# Tuning a minibinder against a phage replisome organizer protein

The starting design is a 68-residue minibinder that lays three strands and their neighbouring loops against a largely helical site. Its target is a phage replisome organizer protein from Lactococcus lactis subsp. cremoris, possibly just one domain of it.

Target sequence: MEKEKKTETEELFSNYFSIFTNLSKKNLSRRAMALQVFITLSYEQKERSVIGANNYVEYYKSKNPGDNEAKFSINAYEFLSNMMFEEYQQKVKVKKETLGGLI

Starting design: QSSHRKHFLEVAKLKDGTMWLFIDENMYVFKNKRRALRFLREVIRHPKDYGVDDSDELRAFYREVEAQ

Co-folded model of the target and the binder:
């Protein structure tokens, strides 16, 4: 029986969602809906979604230290279905307050 | 956010018949519905082996997968 051959789509989707579920377990929901969107993406868009997810999570954590549940993070389904990963193709620079920030 | 559920259980059936089962943190991919249902029967028989402790949710999920 043919077996175990992971498609690139399976691998990329697994990577995409693991990034978000590691950020917040709220992302364990709506995975089936996300999959249906994900399979419509071009291969390049699938790759960009993983890049965008990594950059978004890194940015979120830098802005919200101590928020272990990532309560206000964008959920994985919305991030994907609204193509928000396109906004996160580069590392998001966290600008340091040169004047000693107040927040 | 909602709801008073104990497990995250979702199914997707792709156009080629491939079945994806999402059971909490895990993702299981099967070539067809028959294999997915066979696996799910195993989970129902031995839920603790798969980290599941609510048989009513599993049986409802089985019916959902069966209906795909």
């Amino acid at each position: 029986m043919e077996k175990e051959k992971k498609t690139e789509t399976e691998e990329l989707f697994s990577n995409y969602f693991s990034i978000f579920t590691n950020l917040s377990k709220k992302n364990l929901s709506r995975r089936a809906m996300a999959l249906q969107v994900f399979i419509t993406l071009s291969y390049e868009q699938k790759e960009r979604s993983v890049i965008g997810a990594n950059n978004y999570v890194e940015y979120y954590k830098s802005k919200n230290p101590g928020d272990n549940e990532a309560k206000f993070s964008i959920n994985a389904y919305e991030f994907l279905s609204n193509m928000m990963f396109e906004e996160y193709q580069q590392k998001v620079k966290v600008k340091k307050e040169t004047l000693g920030g107040l927040i | 956010q909602s709801s008073h559920r104990k497990h995250f259980l979702e199914v997707a059936k792709l156009k080629d018949g491939t079945m994806w089962l999402f059971i909490d943190e895990n993702m299981y991919v099967f070539k067809n519905k028959r294999r997915a249902l066979r696996f799910l029967r195993e989970v129902i028989r031995h839920p603790k082996d798969y980290g599941v402790d609510d048989s009513d949710e599993l049986r409802a999920f089985y019916r959902e997968v069966e209906a795909q």

The binder's first strand carries Glu10, Ala12, Lys13 and Leu14, which run along the target from Ser29 to Ile39. The second sets Trp20 and Phe22 against the target's Phe13 and Leu35, while the third adds Met27 and Val29. From the loops, Phe8 and Glu25 reach the target's Leu28, and the backbone of Asp24 hydrogen-bonds to the target's Arg31.

All structures and outcomes here are computed predictions, untested by experiment. Each round makes substitutions in the reference, the best design so far. Residues belong to the binder unless assigned to the target.

## Round 1: tyrosine in place of Ala12, tryptophan in place of Asn26

Q: Is the Tyr12/Trp26 variant a gain or a loss for binding?

A: A large predicted loss, with no reliable bound structure. Ala12 rests on the target's Ala32, while Asn26, on the third strand, only grazes the target's Arg31. Either new ring may be too bulky, but the pair cannot be separated.

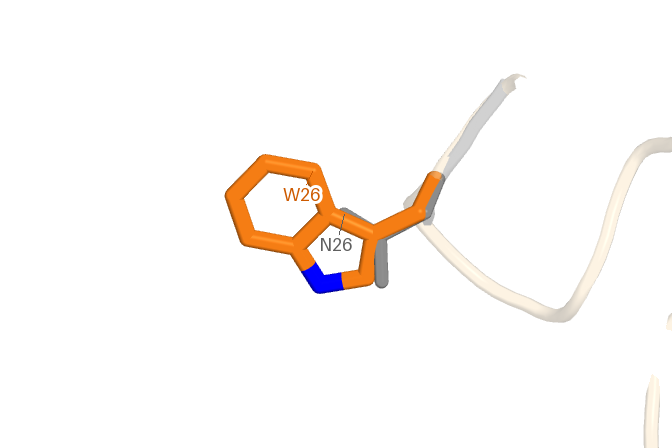
Tryptophan in place of Asn26, overlaid on the reference pose with no target residue near enough to draw; close-ups show old side chains in gray, new ones in orange and target residues in blue. Only one of the repeated predictions is pictured each time, with dashes for its possible hydrogen bonds; only those that persist from model to model count as bonds in the text.

## Round 2: isoleucine in place of Glu10, serine in place of Arg35

Q: Does this pair hold the target more firmly than the reference does?

A: No, far less firmly in the prediction, and its placement is uncertain. Glu10 hydrogen-bonds to the backbone of the target's Arg30, Arg31 and Ala32, which an isoleucine side chain cannot do. That is the likelier cause, although helical Arg35, which has no stable target contact, could matter to the fold.

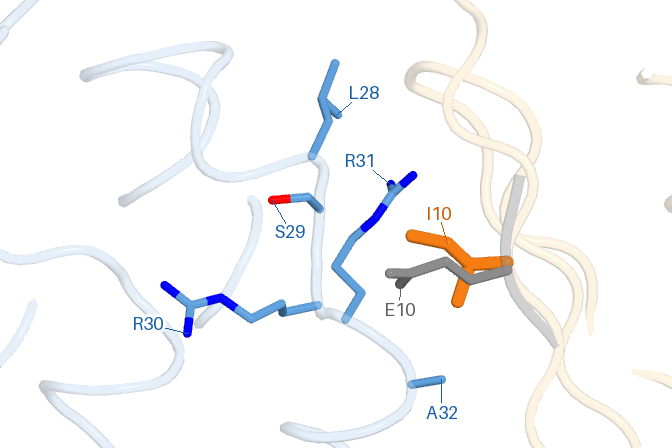
Isoleucine in place of Glu10, overlaid on the reference pose beside target residues Leu28 to Ala32.

## Round 3: glutamate in place of Phe8, leucine in place of Glu10

Q: Would Glu8 and Leu10 be worth keeping?

A: No, predicted binding declines sharply, leaving no trustworthy pose. Phe8 covers the target's Leu28 and Ser29, and glutamate would put a charge against that leucine. Leu10, meanwhile, lacks the carboxylate that accepts backbone hydrogen bonds. Either change could be responsible.

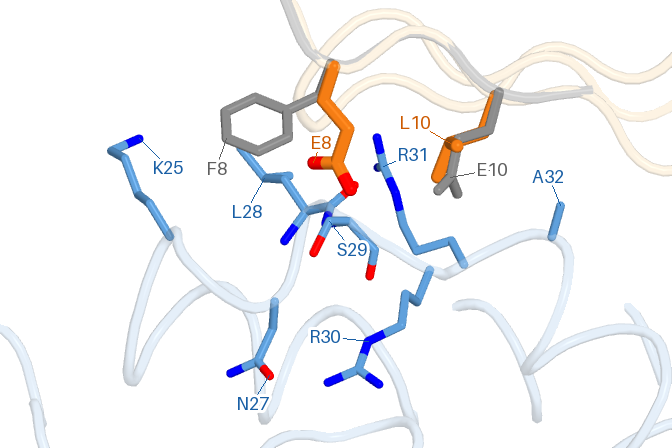
Glu8 and Leu10 overlaid on the reference pose, near the target's Lys25 and Asn27 to Ala32.

## Round 4: tyrosine in place of Arg5, aspartate in place of Phe22

Q: Do you expect a gain or a loss from Tyr5 with Asp22?

A: The prediction is a heavy loss, without a dependable complex. Loop residue Arg5 has no lasting target contact, whereas Phe22 nestles among the target's Phe13, Arg31, Ala32 and Leu35. A short, charged side chain probably suits this mostly nonpolar patch poorly, though it is not tested alone.

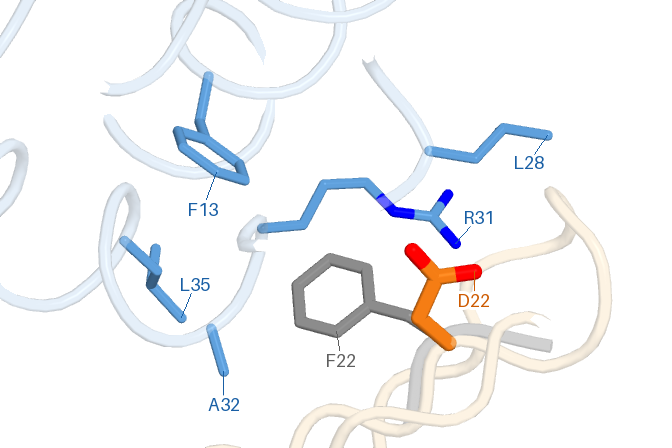
Aspartate in place of Phe22, overlaid on the reference pose among the target's Phe13, Leu28, Arg31, Ala32 and Leu35.

## Round 5: methionine in place of Trp20

Q: Is the target bound more firmly with Met20?

A: No, modelled binding is much weaker. Trp20 spans the target's Glu10, Phe13 and Leu35; methionine retains only Leu35, and a new contact between Met27 and the target's Lys6 does not compensate. A flexible chain may be a poor replacement for a broad, rigid ring.

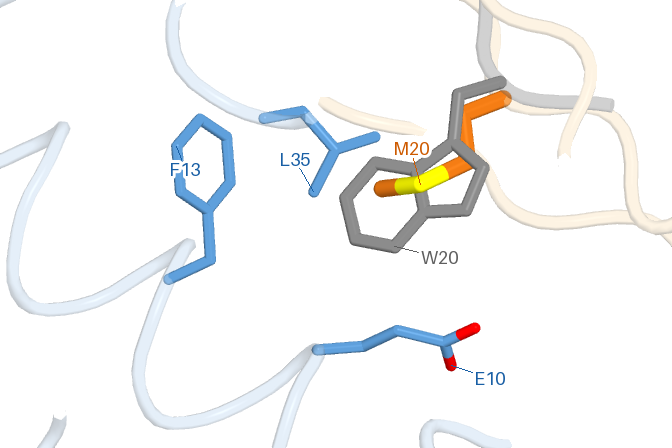
Methionine in place of Trp20, with the target's Glu10, Phe13 and Leu35.

## Round 6: aspartate in place of Glu25

Q: If Asp25 were adopted, would it help?

A: Not especially; predicted binding barely changes, so the reference stands. The shorter acid gives up contact with the target's Leu28 and forms a salt bridge with the target's Lys25. The two effects may cancel, since exposed salt bridges compete with water and often add little.

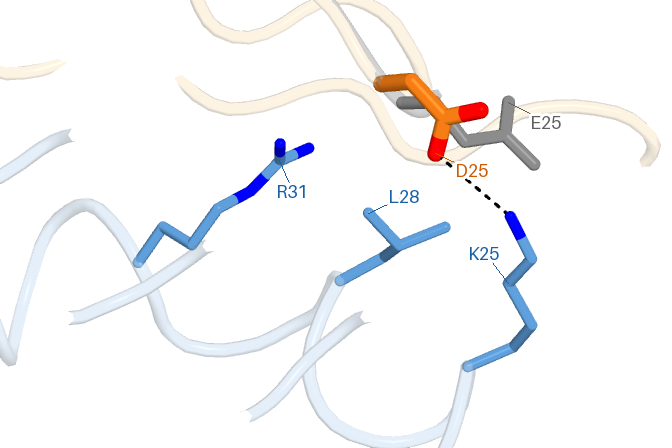
Aspartate in place of Glu25, with the target's Lys25, Leu28 and Arg31.

## Round 7: tyrosine in place of Glu25

Q: Would you call the Tyr25 variant a gain or a loss?

A: A predicted gain, and it becomes the reference. Tyrosine keeps the contact with the target's Leu28 and extends to the target's Thr21. Its ring plausibly buries more of this helical surface than either acid does.

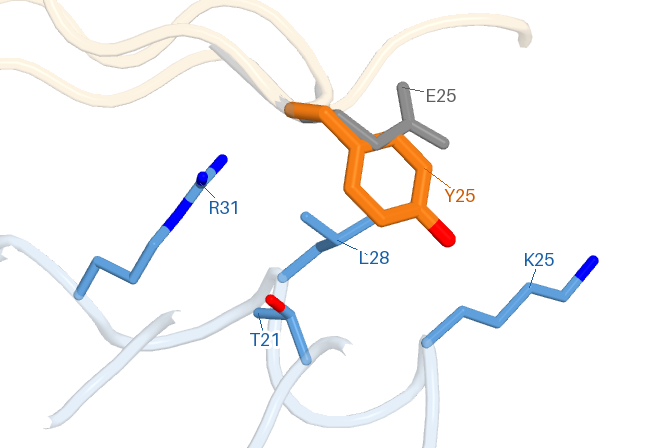
Tyrosine in place of Glu25, with the target's Thr21, Lys25, Leu28 and Arg31.

## Round 8: leucine in place of Phe8, glutamate in place of Tyr25

Q: Do Leu8 and Glu25 grip more firmly than the reference?

A: No, the computed grip is far weaker. Leu8 still meets the target's Leu28, and the binder's Glu10 gains contact with the target's Ala32, but restoring Glu25 loses the target's Thr21. Undoing the previous round presumably explains part of the drop, and the smaller leucine may add to it.

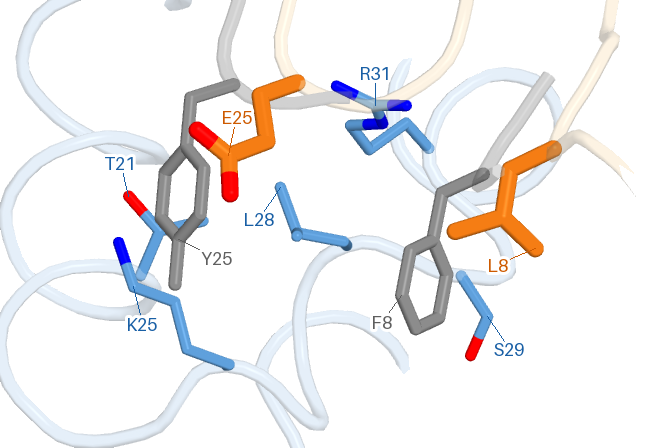
Leu8 and Glu25, with the target's Thr21, Lys25, Leu28, Ser29 and Arg31.

## Round 9: methionine in place of Phe8, tryptophan in place of Tyr25

Q: Are Met8 and Trp25 worth adopting?

A: No, predicted binding declines. Both keep the target's Leu28; Met8 adds the target's Ser29, while Trp25 retains the target's Thr21 and adds its Lys25. These broader contacts do not explain the decline, and neither substitution can be singled out.

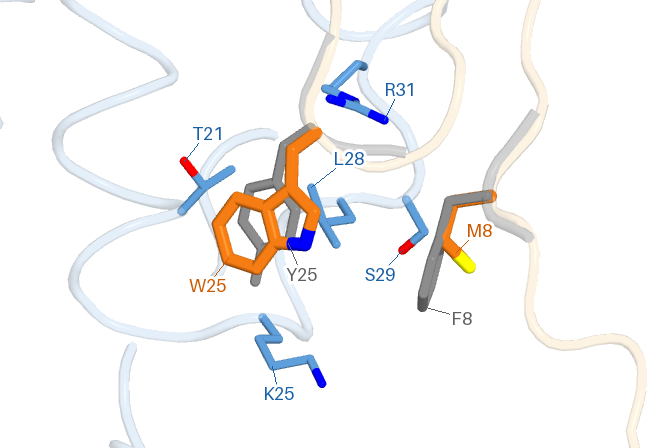
Met8 and Trp25, with the target's Thr21, Lys25, Leu28, Ser29 and Arg31.

## Round 10: asparagine in place of Lys13, lysine in place of Leu14

Q: Is Asn13 with Lys14 a gain or a loss?

A: A large loss in the prediction, with no convincing bound arrangement. Lys13 bonds to the target's Gln36 through its backbone, which asparagine could also do. Leu14 lies against the target's Leu35 and Ile39, so a charge there is the more suspect change.

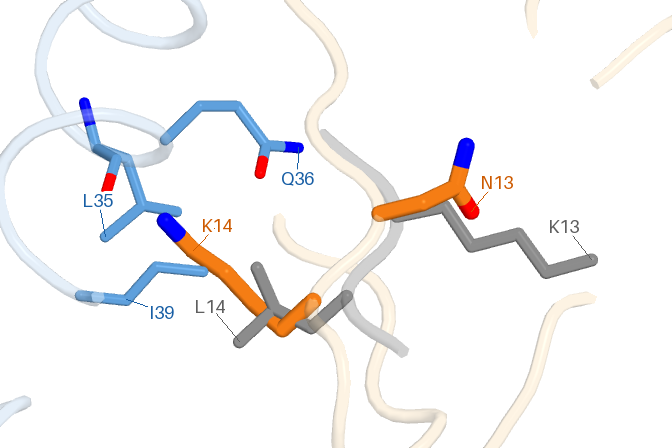
Asn13 and Lys14 overlaid on the reference pose, with the target's Leu35, Gln36 and Ile39.

## Round 11: proline in place of Lys15, serine in place of Thr18

Q: Does this pair leave the target more firmly bound?

A: Yes, more firmly by prediction, and both substitutions join the reference. Lys15 has no persistent target contact, but Pro15 settles against the target's Ile39 and may also stiffen its loop. Position 18, on the second strand, makes no regular contact either way. Proline offers the readier explanation, though serine's share is unknown.

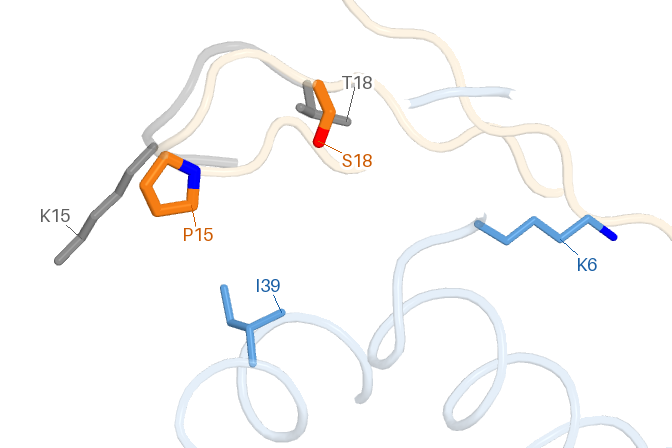
Pro15 and Ser18, with the target's Lys6 and Ile39.

## Round 12: leucine in place of Phe22

Q: Would Leu22 be worth keeping?

A: No, predicted binding falls steeply and the pose becomes unreliable. In the current reference, Phe22 lies against the target's Phe13 and Arg31. Leucine is also hydrophobic, so the site seems to need phenylalanine's size or flat aromatic face.

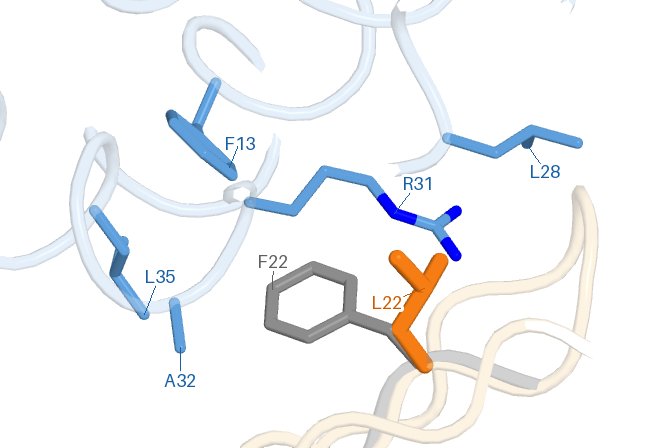
Leucine in place of Phe22, overlaid on the reference pose among the target's Phe13, Leu28, Arg31, Ala32 and Leu35.

## Round 13: tyrosine in place of Trp20

Q: Does Tyr20 count as a gain or a loss?

A: Seemingly neither; the prediction is a wash, and Trp20 stays. Tyrosine keeps the target's Leu35 but loses its Glu10 and Phe13, while Met27 picks up the target's Glu10. Met20 loses the same contacts and fares much worse, so those losses alone cannot explain the outcomes. An aromatic ring may be what matters.

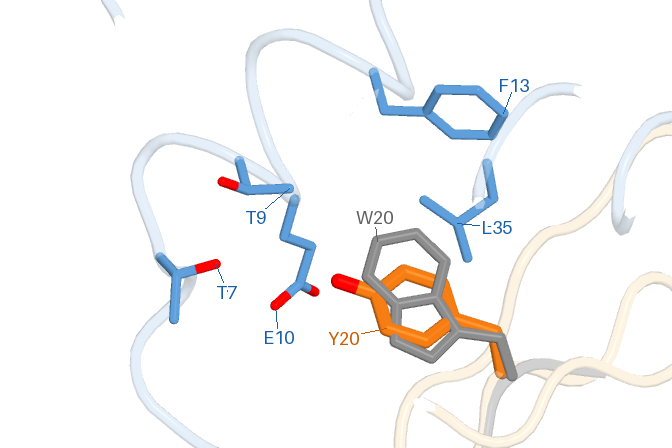
Tyrosine in place of Trp20, with the target's Thr7, Thr9, Glu10, Phe13 and Leu35.

## Round 14: isoleucine in place of Met19

Q: Is the target held more firmly with Ile19?

A: No, about as firmly in the model, so Met19 remains. Although this position adjoins Trp20 on the second strand, neither side chain consistently touches the target, which fits the neutral result.

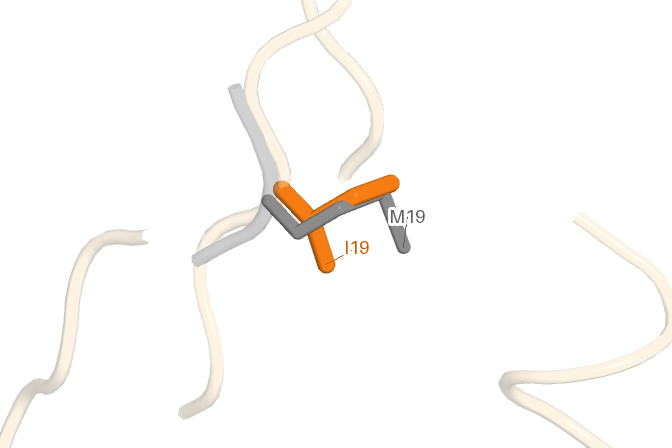
Isoleucine in place of Met19, with no target residue near enough to draw.

## Round 15: isoleucine in place of Glu10, glutamine in place of Trp20

Q: Would adopting Ile10 and Gln20 help binding?

A: No, predicted binding drops greatly, and no credible pose emerges. The pair removes both the carboxylate bonded to the target's backbone at Arg30 to Ala32 and the ring covering the target's Glu10, Phe13 and Leu35. Either loss might suffice.

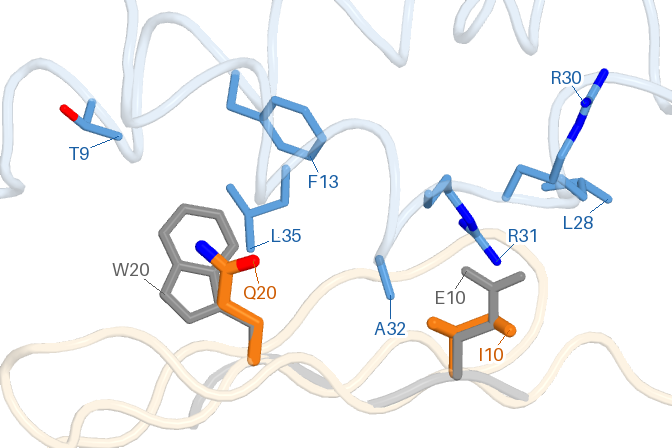
Ile10 and Gln20 overlaid on the reference pose, near target residues including Phe13, Arg30, Arg31, Ala32 and Leu35.

## Round 16: tyrosine in place of Phe30

Q: Is the Tyr30 variant a gain or a loss?

A: Neither, as predicted binding hardly moves, and Phe30 stays. This third-strand phenylalanine has no sustained target contact. Tyrosine just brushes the target's Glu2, and Met27 gains the target's Glu10, apparently too little to matter.

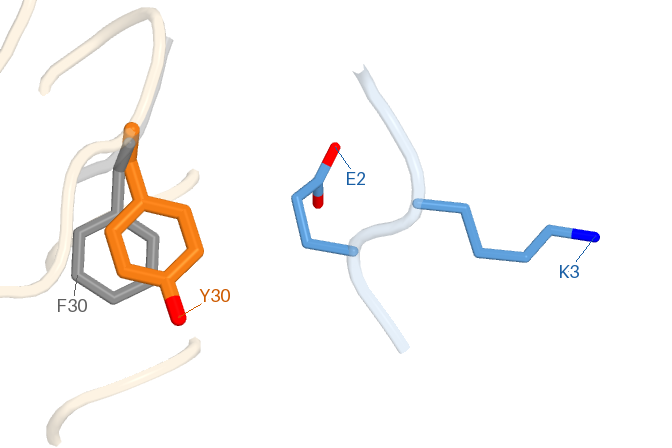
Tyrosine in place of Phe30, with the target's Glu2 and Lys3.

## The final design

The best design is the reference from round 11, carrying Pro15, Ser18 and Tyr25. It is predicted to bind far better than the start, with a confidently modelled interface.

Final design: QSSHRKHFLEVAKLPDGSMWLFIDYNMYVFKNKRRALRFLREVIRHPKDYGVDDSDELRAFYREVEAQ

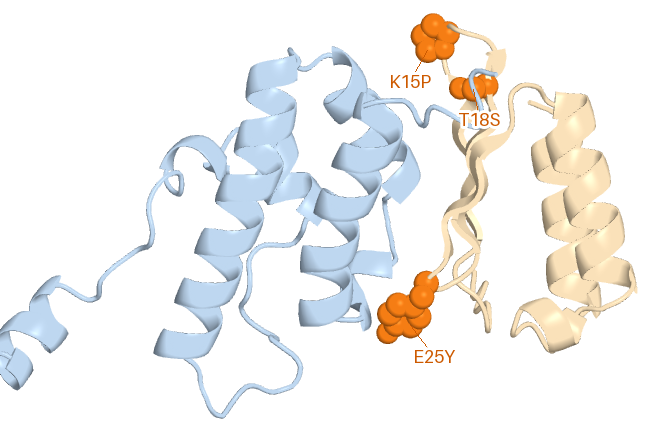
The whole final complex, with the target in pale blue, the binder in pale orange and side chains that differ from the start as orange spheres.

## What this target wants from a binder

The predictions favor an aromatic core against the target's Phe13, Arg31 and Leu35: phenylalanine at binder position 22, and tryptophan or tyrosine at 20. Leucine at 22 and methionine at 20 each cost heavily on their own.

They also favor keeping the binder's Glu10 against the target's backbone at Arg30 to Ala32, small Ala12 against the target's Ala32, and nonpolar Leu14 beside the target's Leu35 and Ile39, though these positions change only in pairs. At the edges, they favor Phe8 and Tyr25 around the target's Leu28, and Pro15, introduced with Ser18, against the target's Ile39.

The predictions discourage putting charges on the nonpolar patches, replacing the binder's Glu10 with a hydrophobic residue, and assuming that an extra contact or salt bridge means tighter binding.